# Reviewing a nanobody interface with a putative pre-16S rRNA nuclease

The binder covers a target surface made of a short strand, neighboring helices and loops, where hydrophobic side chains lie among lysines and polar residues. The target is a putative pre-16S rRNA nuclease from Faecalibacter, and the binder is a 119-residue nanobody. All structures and changes in binding described here come from computation, not measurement.

Target sequence: MARIVAIDFGGKRTGVAATDEMQIIASPVDTIETSKLMDFFDKYLFTENVSDLVVGLPLHFNMQTNDIEIEIKKFIDKFSQKYPTIKIHRENEMFTSKMASQALVSGGMKKKKRQEKGILDKVSAVIILQSFLSHKL

Starting nanobody: QVQLVESGGGLVQAGGSLRLSCAASGSFFFIFDKGWYRQAPGKQRELVATIMTIGSTYYADSVKGRFTISRDNAKNTVYLQMNSLKPEDTAVYYCRHDFLDGDDTVPYWGQGTQVTVSS

Backbone model:
Amino acid sequence: MARIVAIDFGGKRTGVAATDEMQIIASPVDTIETSKLMDFFDKYLFTENVSDLVVGLPLHFNMQTNDIEIEIKKFIDKFSQKYPTIKIHRENEMFTSKMASQALVSGGMKKKKRQEKGILDKVSAVIILQSFLSHKL
Amino acid sequence: QVQLVESGGGLVQAGGSLRLSCAASGSFFFIFDKGWYRQAPGKQRELVATIMTIGSTYYADSVKGRFTISRDNAKNTVYLQMNSLKPEDTAVYYCRHDFLDGDDTVPYWGQGTQVTVSS
Repeated sequence: MARIVAIDFGGKRTGVAATDEMQIIASPVDTIETSKLMDFFDKYLFTENVSDLVVGLPLHFNMQTNDIEIEIKKFIDKFSQKYPTIKIHRENEMFTSKMASQALVSGGMKKKKRQEKGILDKVSAVIILQSFLSHKL
Repeated sequence: QVQLVESGGGLVQAGGSLRLSCAASGSFFFIFDKGWYRQAPGKQRELVATIMTIGSTYYADSVKGRFTISRDNAKNTVYLQMNSLKPEDTAVYYCRHDFLDGDDTVPYWGQGTQVTVSS
């Protein structure tokens, strides 16, 4: 089977998570500068078999922010033109960043380490992917 | 460092029940998946059940409907309730946690606990 990849698309950084090829376990992969996200996928998709891309739908208390969504749509258009066989999905991100921060606190991670750039982005991508997996079945 | 300690295994007759526990101790960062695996003699280790950070669960087809994974976050413990046990469930059961440590993903395994189901 093939992996499912999820991204937590941000203006500066994008968190990336992926499943195993059985699509059971969602694991963090990397945090990427958003401007280099296509370069990341060009390399990643050369070596990894991927069937689905899940892109977070950024909401603020059920309200949509236009700025980041415009950039997301530009990315999706470019991605789908280059990789038309990969199915693209949107997953609601409401409270994903808060859930990621709360999960790190529950696990005992120190505040200073939790605030390192990129960790919350990867954790958020995992939560997005887990949420998608829970719907798929 | 993280340590995982399983308990609750033993000998049980077919149709019986057992409850496995896996207590985690040490420093945790982010645990993105918690699960149970098993290995019967002469066979490869196989996934039995997982519980995700968001609370959703997965079960192998061979145990679906008979086994239930759950957790107690206050005790840092994950459980596997095994009902309607069959001789083919005989194996060493291992708990595994996958966690993020900075930039690395790191799996931790327990020592294993024997489950033997007699006919």

Numbering is sequential along each chain and follows no antibody scheme. Substitutions are always in the binder, and each variant is compared with the parent sequence, the best design up to that point.

## 1. F29L and Y58M

F29L with Y58M seems to diminish predicted affinity, so the parent stays. In the parent, CDR1 Phe29 rests against target Met109 and Lys113, and CDR2 Tyr58 against target Ile24. The variant removes both rings and has no reliable pose, leaving the cause open.

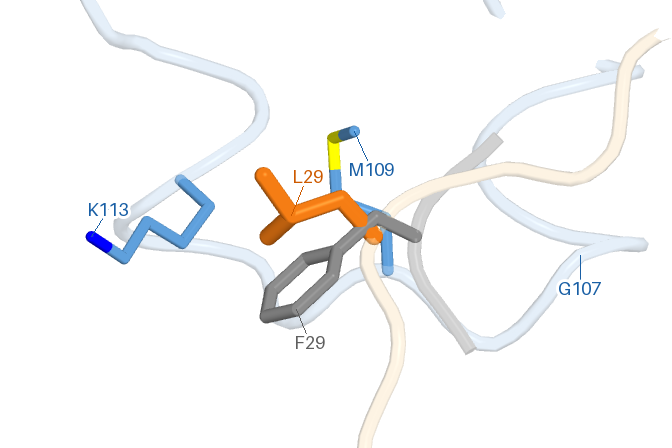
F29L near target Gly107, Met109 and Lys113, with the old side chain gray, the new one orange and target residues blue. Throughout, dashed lines are the polar contacts of just the one model drawn; a bond that most other predictions lack is treated as absent in the text.

## 2. F28R and T105S

The computed effect of F28R with T105S on binding is unfavorable, and neither is kept. CDR1 Phe28 lies against target Gly107, and CDR3 Thr105 against target Pro28. Adding charge and removing a methyl group could each weaken nonpolar packing, but the modelled complex is too uncertain to tell.

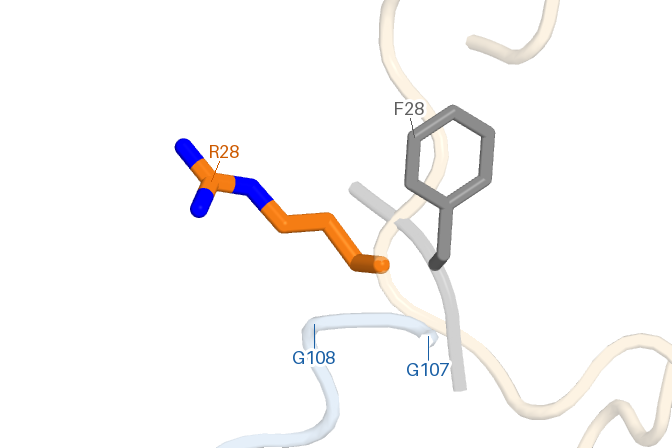
F28R beside target Gly107 and Gly108.

## 3. F30L and T105V

Variant F30L/T105V gives a predicted affinity loss and is dropped. Binder Phe30 meets target Ala103, Leu104 and Val123, a hydrophobic helical patch that leucine may fill less well. Valine also removes the hydroxyl of binder Thr105. No dependable pose distinguishes these explanations.

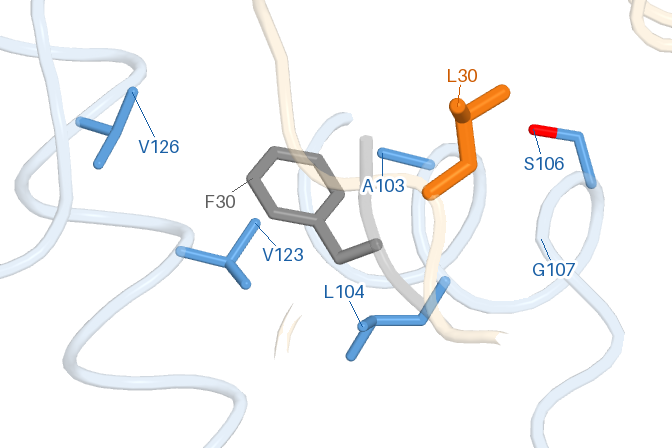
F30L among target Ala103, Leu104, Ser106, Gly107, Val123 and Val126.

## 4. D33A and D101N

Relative to the parent sequence, D33A with D101N is predicted to strongly favor complex formation, and both carry forward. CDR1 Asp33 sits against target Ile25, which Ala33 only grazes. CDR3 Asp101 has a salt bridge to target Lys113, whereas Asn101 makes no persistent contact.

Binder Phe32 now reaches target Ile25, and binder Thr53 adds a hydrogen bond to target Gln130. Removing a charge beside a hydrophobic residue may outweigh the lost salt bridge, though neither substitution is tested alone.

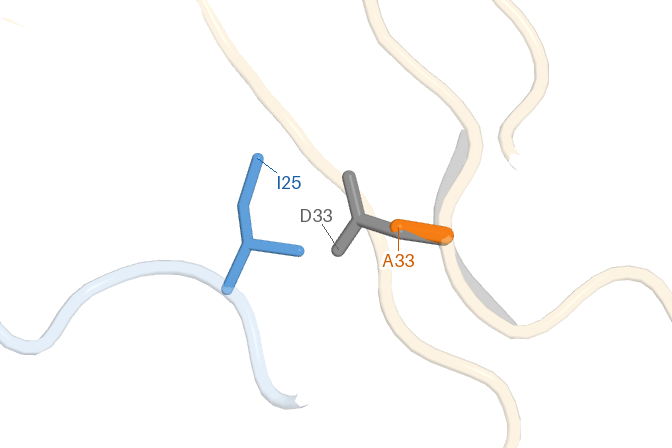
D33A next to target Ile25.

## 5. M52L and I54Q

M52L with I54Q seems to diminish predicted affinity sharply, so the parent stands. In CDR2, Met52 contacts target Gln130 and Leu133. Ile54 contacts target Met99, Gln130 and Ser131, and its backbone hydrogen-bonds to Gln130. Polar glutamine may suit that packing poorly, but the variant cannot be placed reliably.

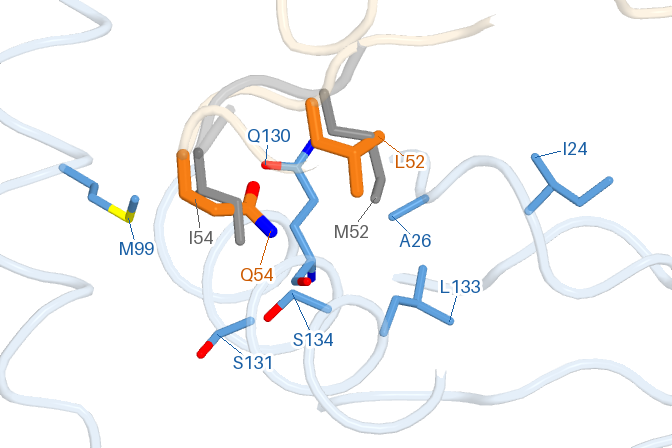
I54Q and M52L near target Met99, Gln130, Ser131 and Leu133.

## 6. T50R and G102W

The modelled effect of T50R with G102W on binding is unfavorable, and both are discarded. CDR2 Thr50 only brushes target Ile24 and Ile25, as CDR3 Gly102 does target Ile119 and Lys122. The larger Arg50 reaches target Ile25, and Trp102 reaches target Lys113. However, the binder's Phe32 loses target Ile25 and its Thr53 loses a hydrogen bond to target Gln130, suggesting that the added bulk displaces useful contacts.

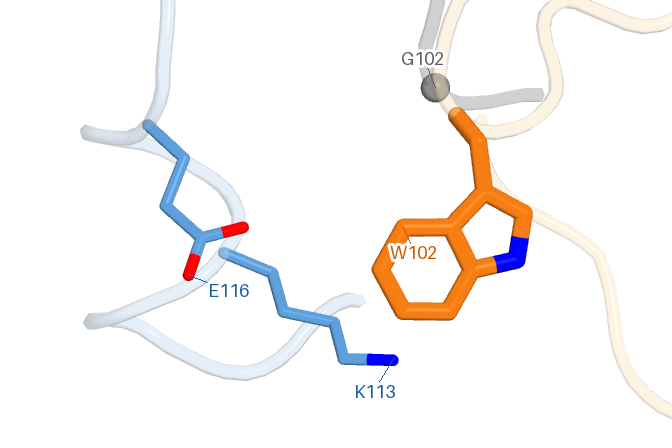
G102W near target Lys113 and Glu116.

## 7. T53S and L100P

Variant T53S/L100P gives a large predicted affinity loss and is set aside. Binder Thr53 hydrogen-bonds to target Gln130, and CDR3 Leu100 leans on target Pro28. Serine keeps the hydroxyl, while proline restricts the backbone and could reshape CDR3. With no trustworthy pose, that remains conjecture.

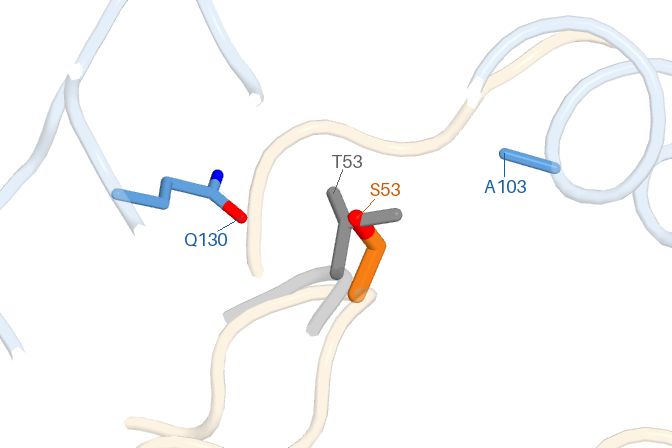
T53S laid onto the earlier design's pose, near target Ala103 and Gln130.

## 8. L100V and D103W

Relative to the parent sequence, L100V with D103W is predicted to disfavor complex formation, and neither is retained. The shorter binder Val100 hardly reaches target Pro28. CDR3 Trp103 trades aspartate's salt bridge with target Lys122 for a backbone hydrogen bond to it and packing against target Thr31, Gly118 and Lys122. Binder Phe32 and Met52 also lose target Ile25 and Leu133, respectively. The new packing apparently fails to compensate.

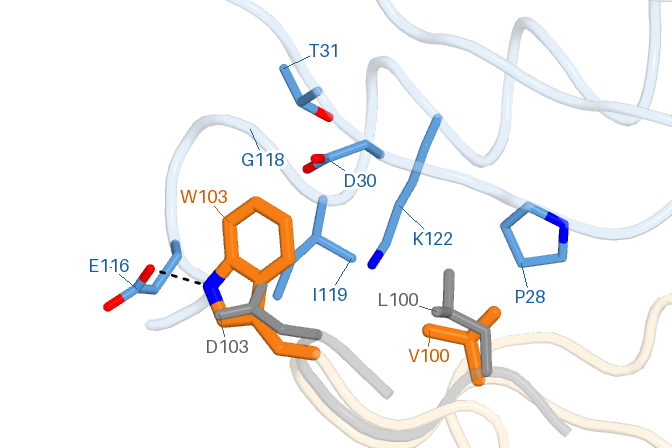
D103W and L100V near target Pro28, Thr31, Gly118 and Lys122.

## 9. F30L and T50F

F30L with T50F seems to diminish predicted affinity greatly, so the parent remains. Binder Phe30 here covers target Ala103, Leu104, Val123 and Val126, while binder Thr50 has little contact to lose. No credible pose emerges. Both F30L variants fare worse, consistent with a preference for the ring, though each carries another substitution.

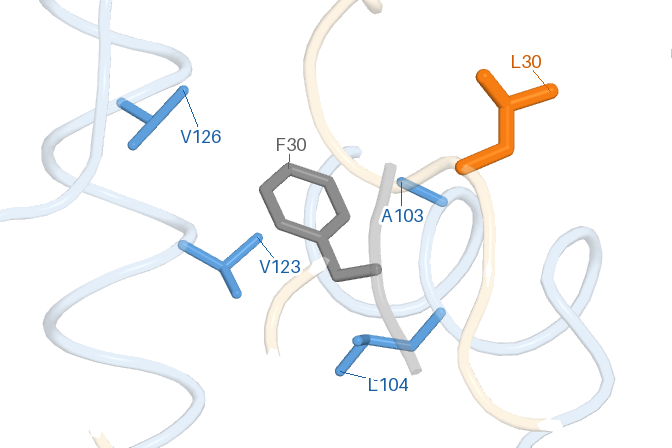
F30L laid onto the earlier design's pose, among target Ala103, Leu104, Val123 and Val126.

## 10. A33N and M52D

The computed effect of A33N with M52D on binding is favorable, and this becomes the parent sequence. Binder Asn33 packs against target Ile25, which alanine only grazes. Binder Asp52 keeps methionine's contact with target Gln130 but gives up target Leu133, and binder Ile54 loses its backbone hydrogen bond to Gln130. Asparagine may help by restoring bulk without charge, but the contacts do not fully explain the gain.

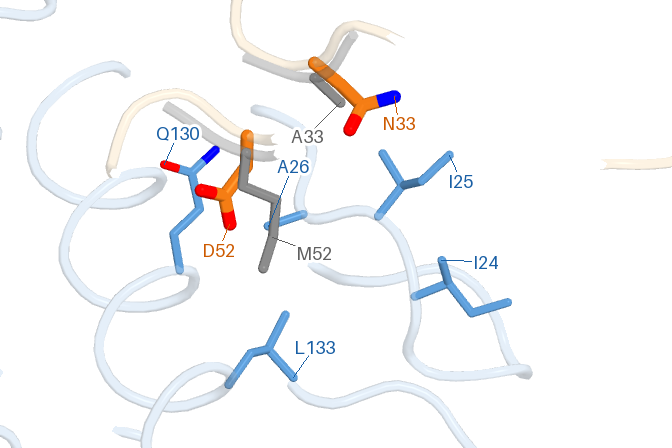
M52D and A33N near target Ile25, Gln130 and Leu133.

## 11. F29S and K34M

Variant F29S/K34M gives approximate parity in predicted affinity and is not adopted. Binder Ser29 retains target Met109 but loses phenylalanine's contact with target Lys113. CDR1 position 34 has no lasting target contact as either lysine or methionine. The ring at 29 thus appears dispensable here.

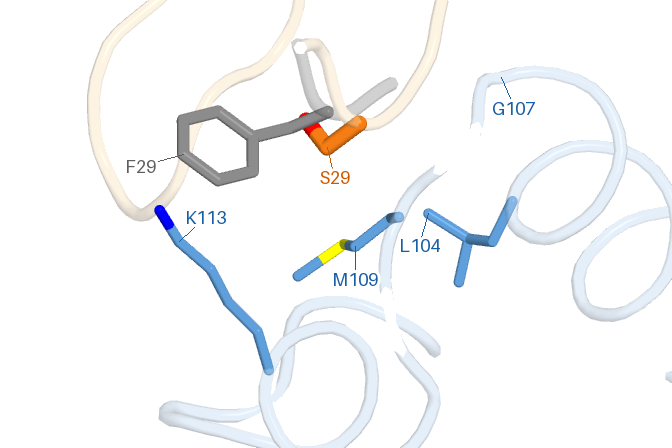
F29S near target Leu104, Gly107, Met109 and Lys113.

## 12. Y58F and D103E

Relative to the parent sequence, Y58F with D103E is predicted to strongly disfavor complex formation, and both are dropped. Binder Tyr58, against target Ile24, loses its hydroxyl. Binder Asp103, paired with target Lys122, lengthens by one carbon. Salt-bridge geometry or the hydroxyl may matter, but no reliable pose settles which.

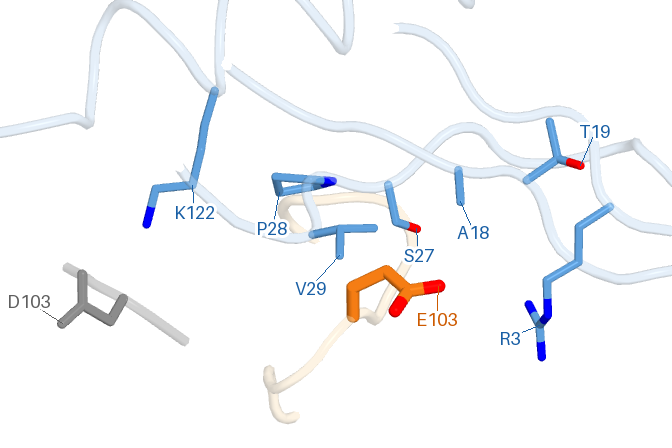
D103E laid onto the earlier design's pose, near target Pro28, Val29 and Lys122.

## 13. F29L and S56N

F29L with S56N seems to enhance predicted affinity, and both carry forward. Binder Leu29 keeps target Met109 and exchanges target Lys113 for Leu104 and Ile119, a more hydrophobic setting. CDR2 Ser56 only skims target Gln130 and Ser134, whereas Asn56 hydrogen-bonds to the Gln130 backbone and packs against Ser134. Binder Thr53 loses its backbone hydrogen bond to Gln130.

Either substitution could supply the gain. F29L fares worse in variant 1, so its partner substitution or the parent may matter.

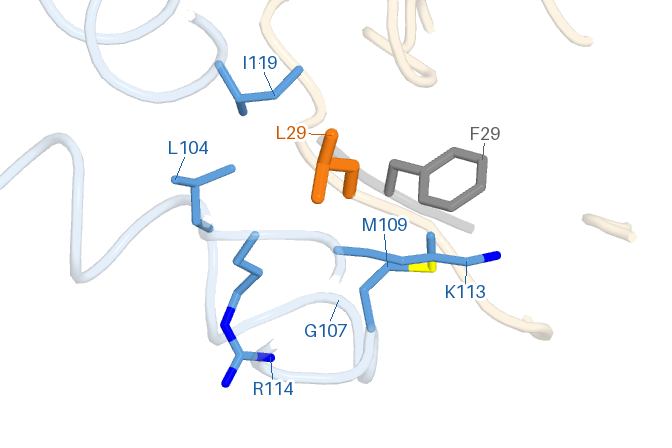
F29L among target Leu104, Met109, Lys113 and Ile119.

## 14. G26N and F32I

The modelled effect of G26N with F32I on binding is strongly unfavorable, so the parent stays. CDR1 position 26 makes no stable target contact before or after. Binder Phe32 spans target Ile25, Ala26, Ser27 and Pro28; Ile32 keeps only Pro28 and the backbone hydrogen bond to target Gln130.

Binder Phe28 shifts from target Gly107 to Gly108 and forms a backbone hydrogen bond with target Met109. Binder Leu29 and Phe30 lose target Met109 and Val126, respectively. Losing the ring plausibly unsettles CDR1, although replacing glycine could too.

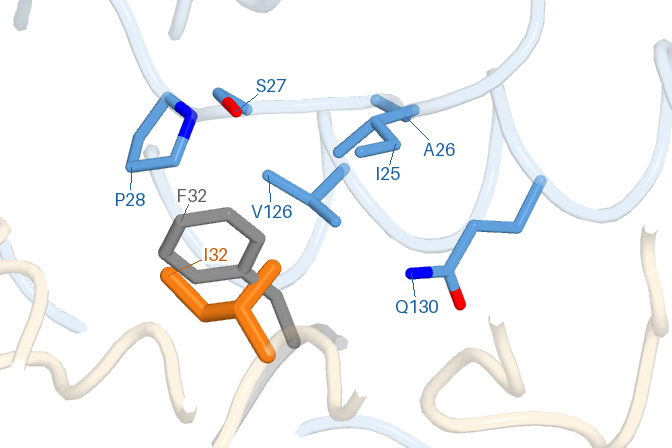
F32I beside target Ile25, Ala26, Ser27, Pro28 and Gln130.

## 15. D52E and T53P

Variant D52E/T53P gives a large predicted affinity loss and is discarded. Binder Asp52 and Thr53 both engage target Gln130. Glutamate lengthens one side chain, while proline removes the other's hydroxyl and constrains the loop. Lost hydrogen bonding is a plausible cause, but the pose is too uncertain to confirm it.

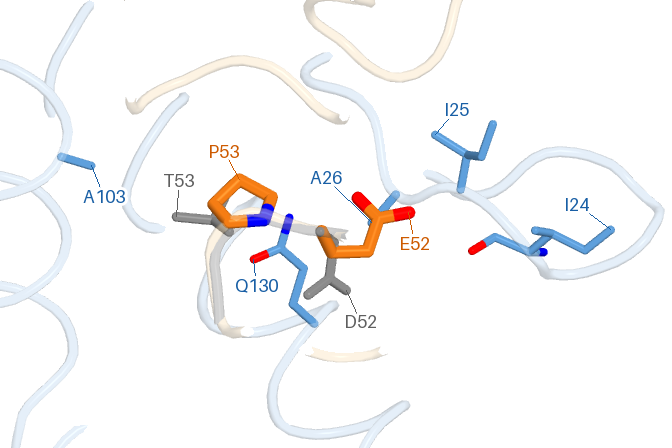
D52E and T53P laid onto the earlier design's pose, near target Ile25, Ala26 and Gln130.

## 16. F32L and N56L

Relative to the parent sequence, F32L with N56L is predicted to strongly disfavor complex formation, and neither is kept. Binder Leu32 touches target Pro28 and Val126 but loses Ile25 through Ser27 and the hydrogen bond to Gln130. Binder Leu56 trades asparagine's hydrogen bond and Ser134 contact for target Leu133.

Binder Asn33 gains a hydrogen bond to the target Ala26 backbone, but binder Leu100 moves from target Pro28 to Ile119, and binder Phe28 and Phe30 lose target Gly107 and Val126. As in variant 14, an aliphatic residue at 32 seems unable to cover the strand.

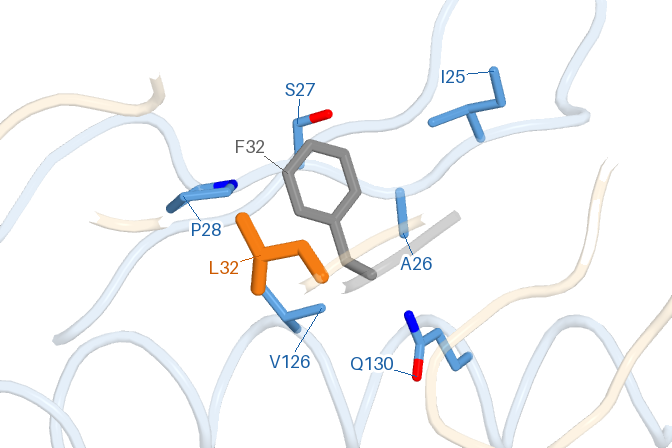
F32L beside target Ile25, Ala26, Ser27, Pro28, Val126 and Gln130.

## What the predictions favor

The best design is variant 13, which differs from the start by F29L, D33N, M52D, S56N and D101N. Its interface is modelled with confidence, and its predicted binding is far better than the starting nanobody's.

Final nanobody: QVQLVESGGGLVQAGGSLRLSCAASGSFLFIFNKGWYRQAPGKQRELVATIDTIGNTYYADSVKGRFTISRDNAKNTVYLQMNSLKPEDTAVYYCRHDFLNGDDTVPYWGQGTQVTVSS

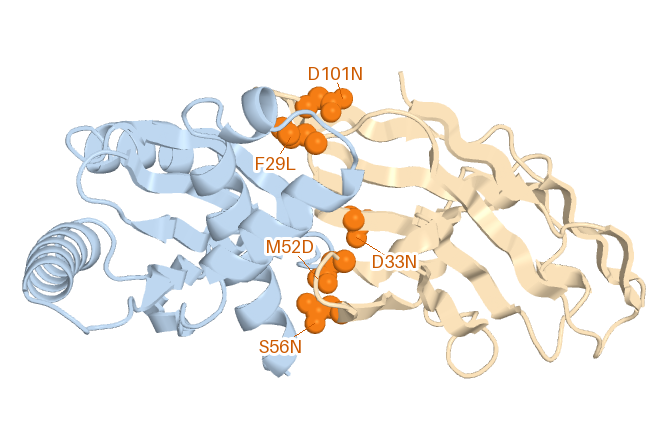
The whole final complex, with the target pale blue, the binder pale orange and side chains that differ from the start as orange spheres.

Because substitutions come in pairs, single-position preferences are inferences. The predictions favor a hydrophobic CDR1: Phe32 across the target's Ile25 to Pro28, Phe30 on its Ala103, Val123 and Val126, and Phe28 on its Gly107. Binder position 29 is more tolerant, with leucine reaching target Leu104, Met109 and Ile119. Neutral residues appear preferable at binder positions 33 and 101.

Around target Gln130, the favored CDR2 combines Asp52, hydrogen-bonding Thr53 and Asn56, and hydrophobic Ile54. Binder Leu47 and Tyr58 cover target Ile24, binder Leu100 and Thr105 cover target Pro28, and binder Asp103 pairs with target Lys122.

The predictions argue against removing the rings at binder positions 30 and 32, adding bulk at 50 or 102, placing proline at 53 or 100, and replacing Asp103, even with glutamate.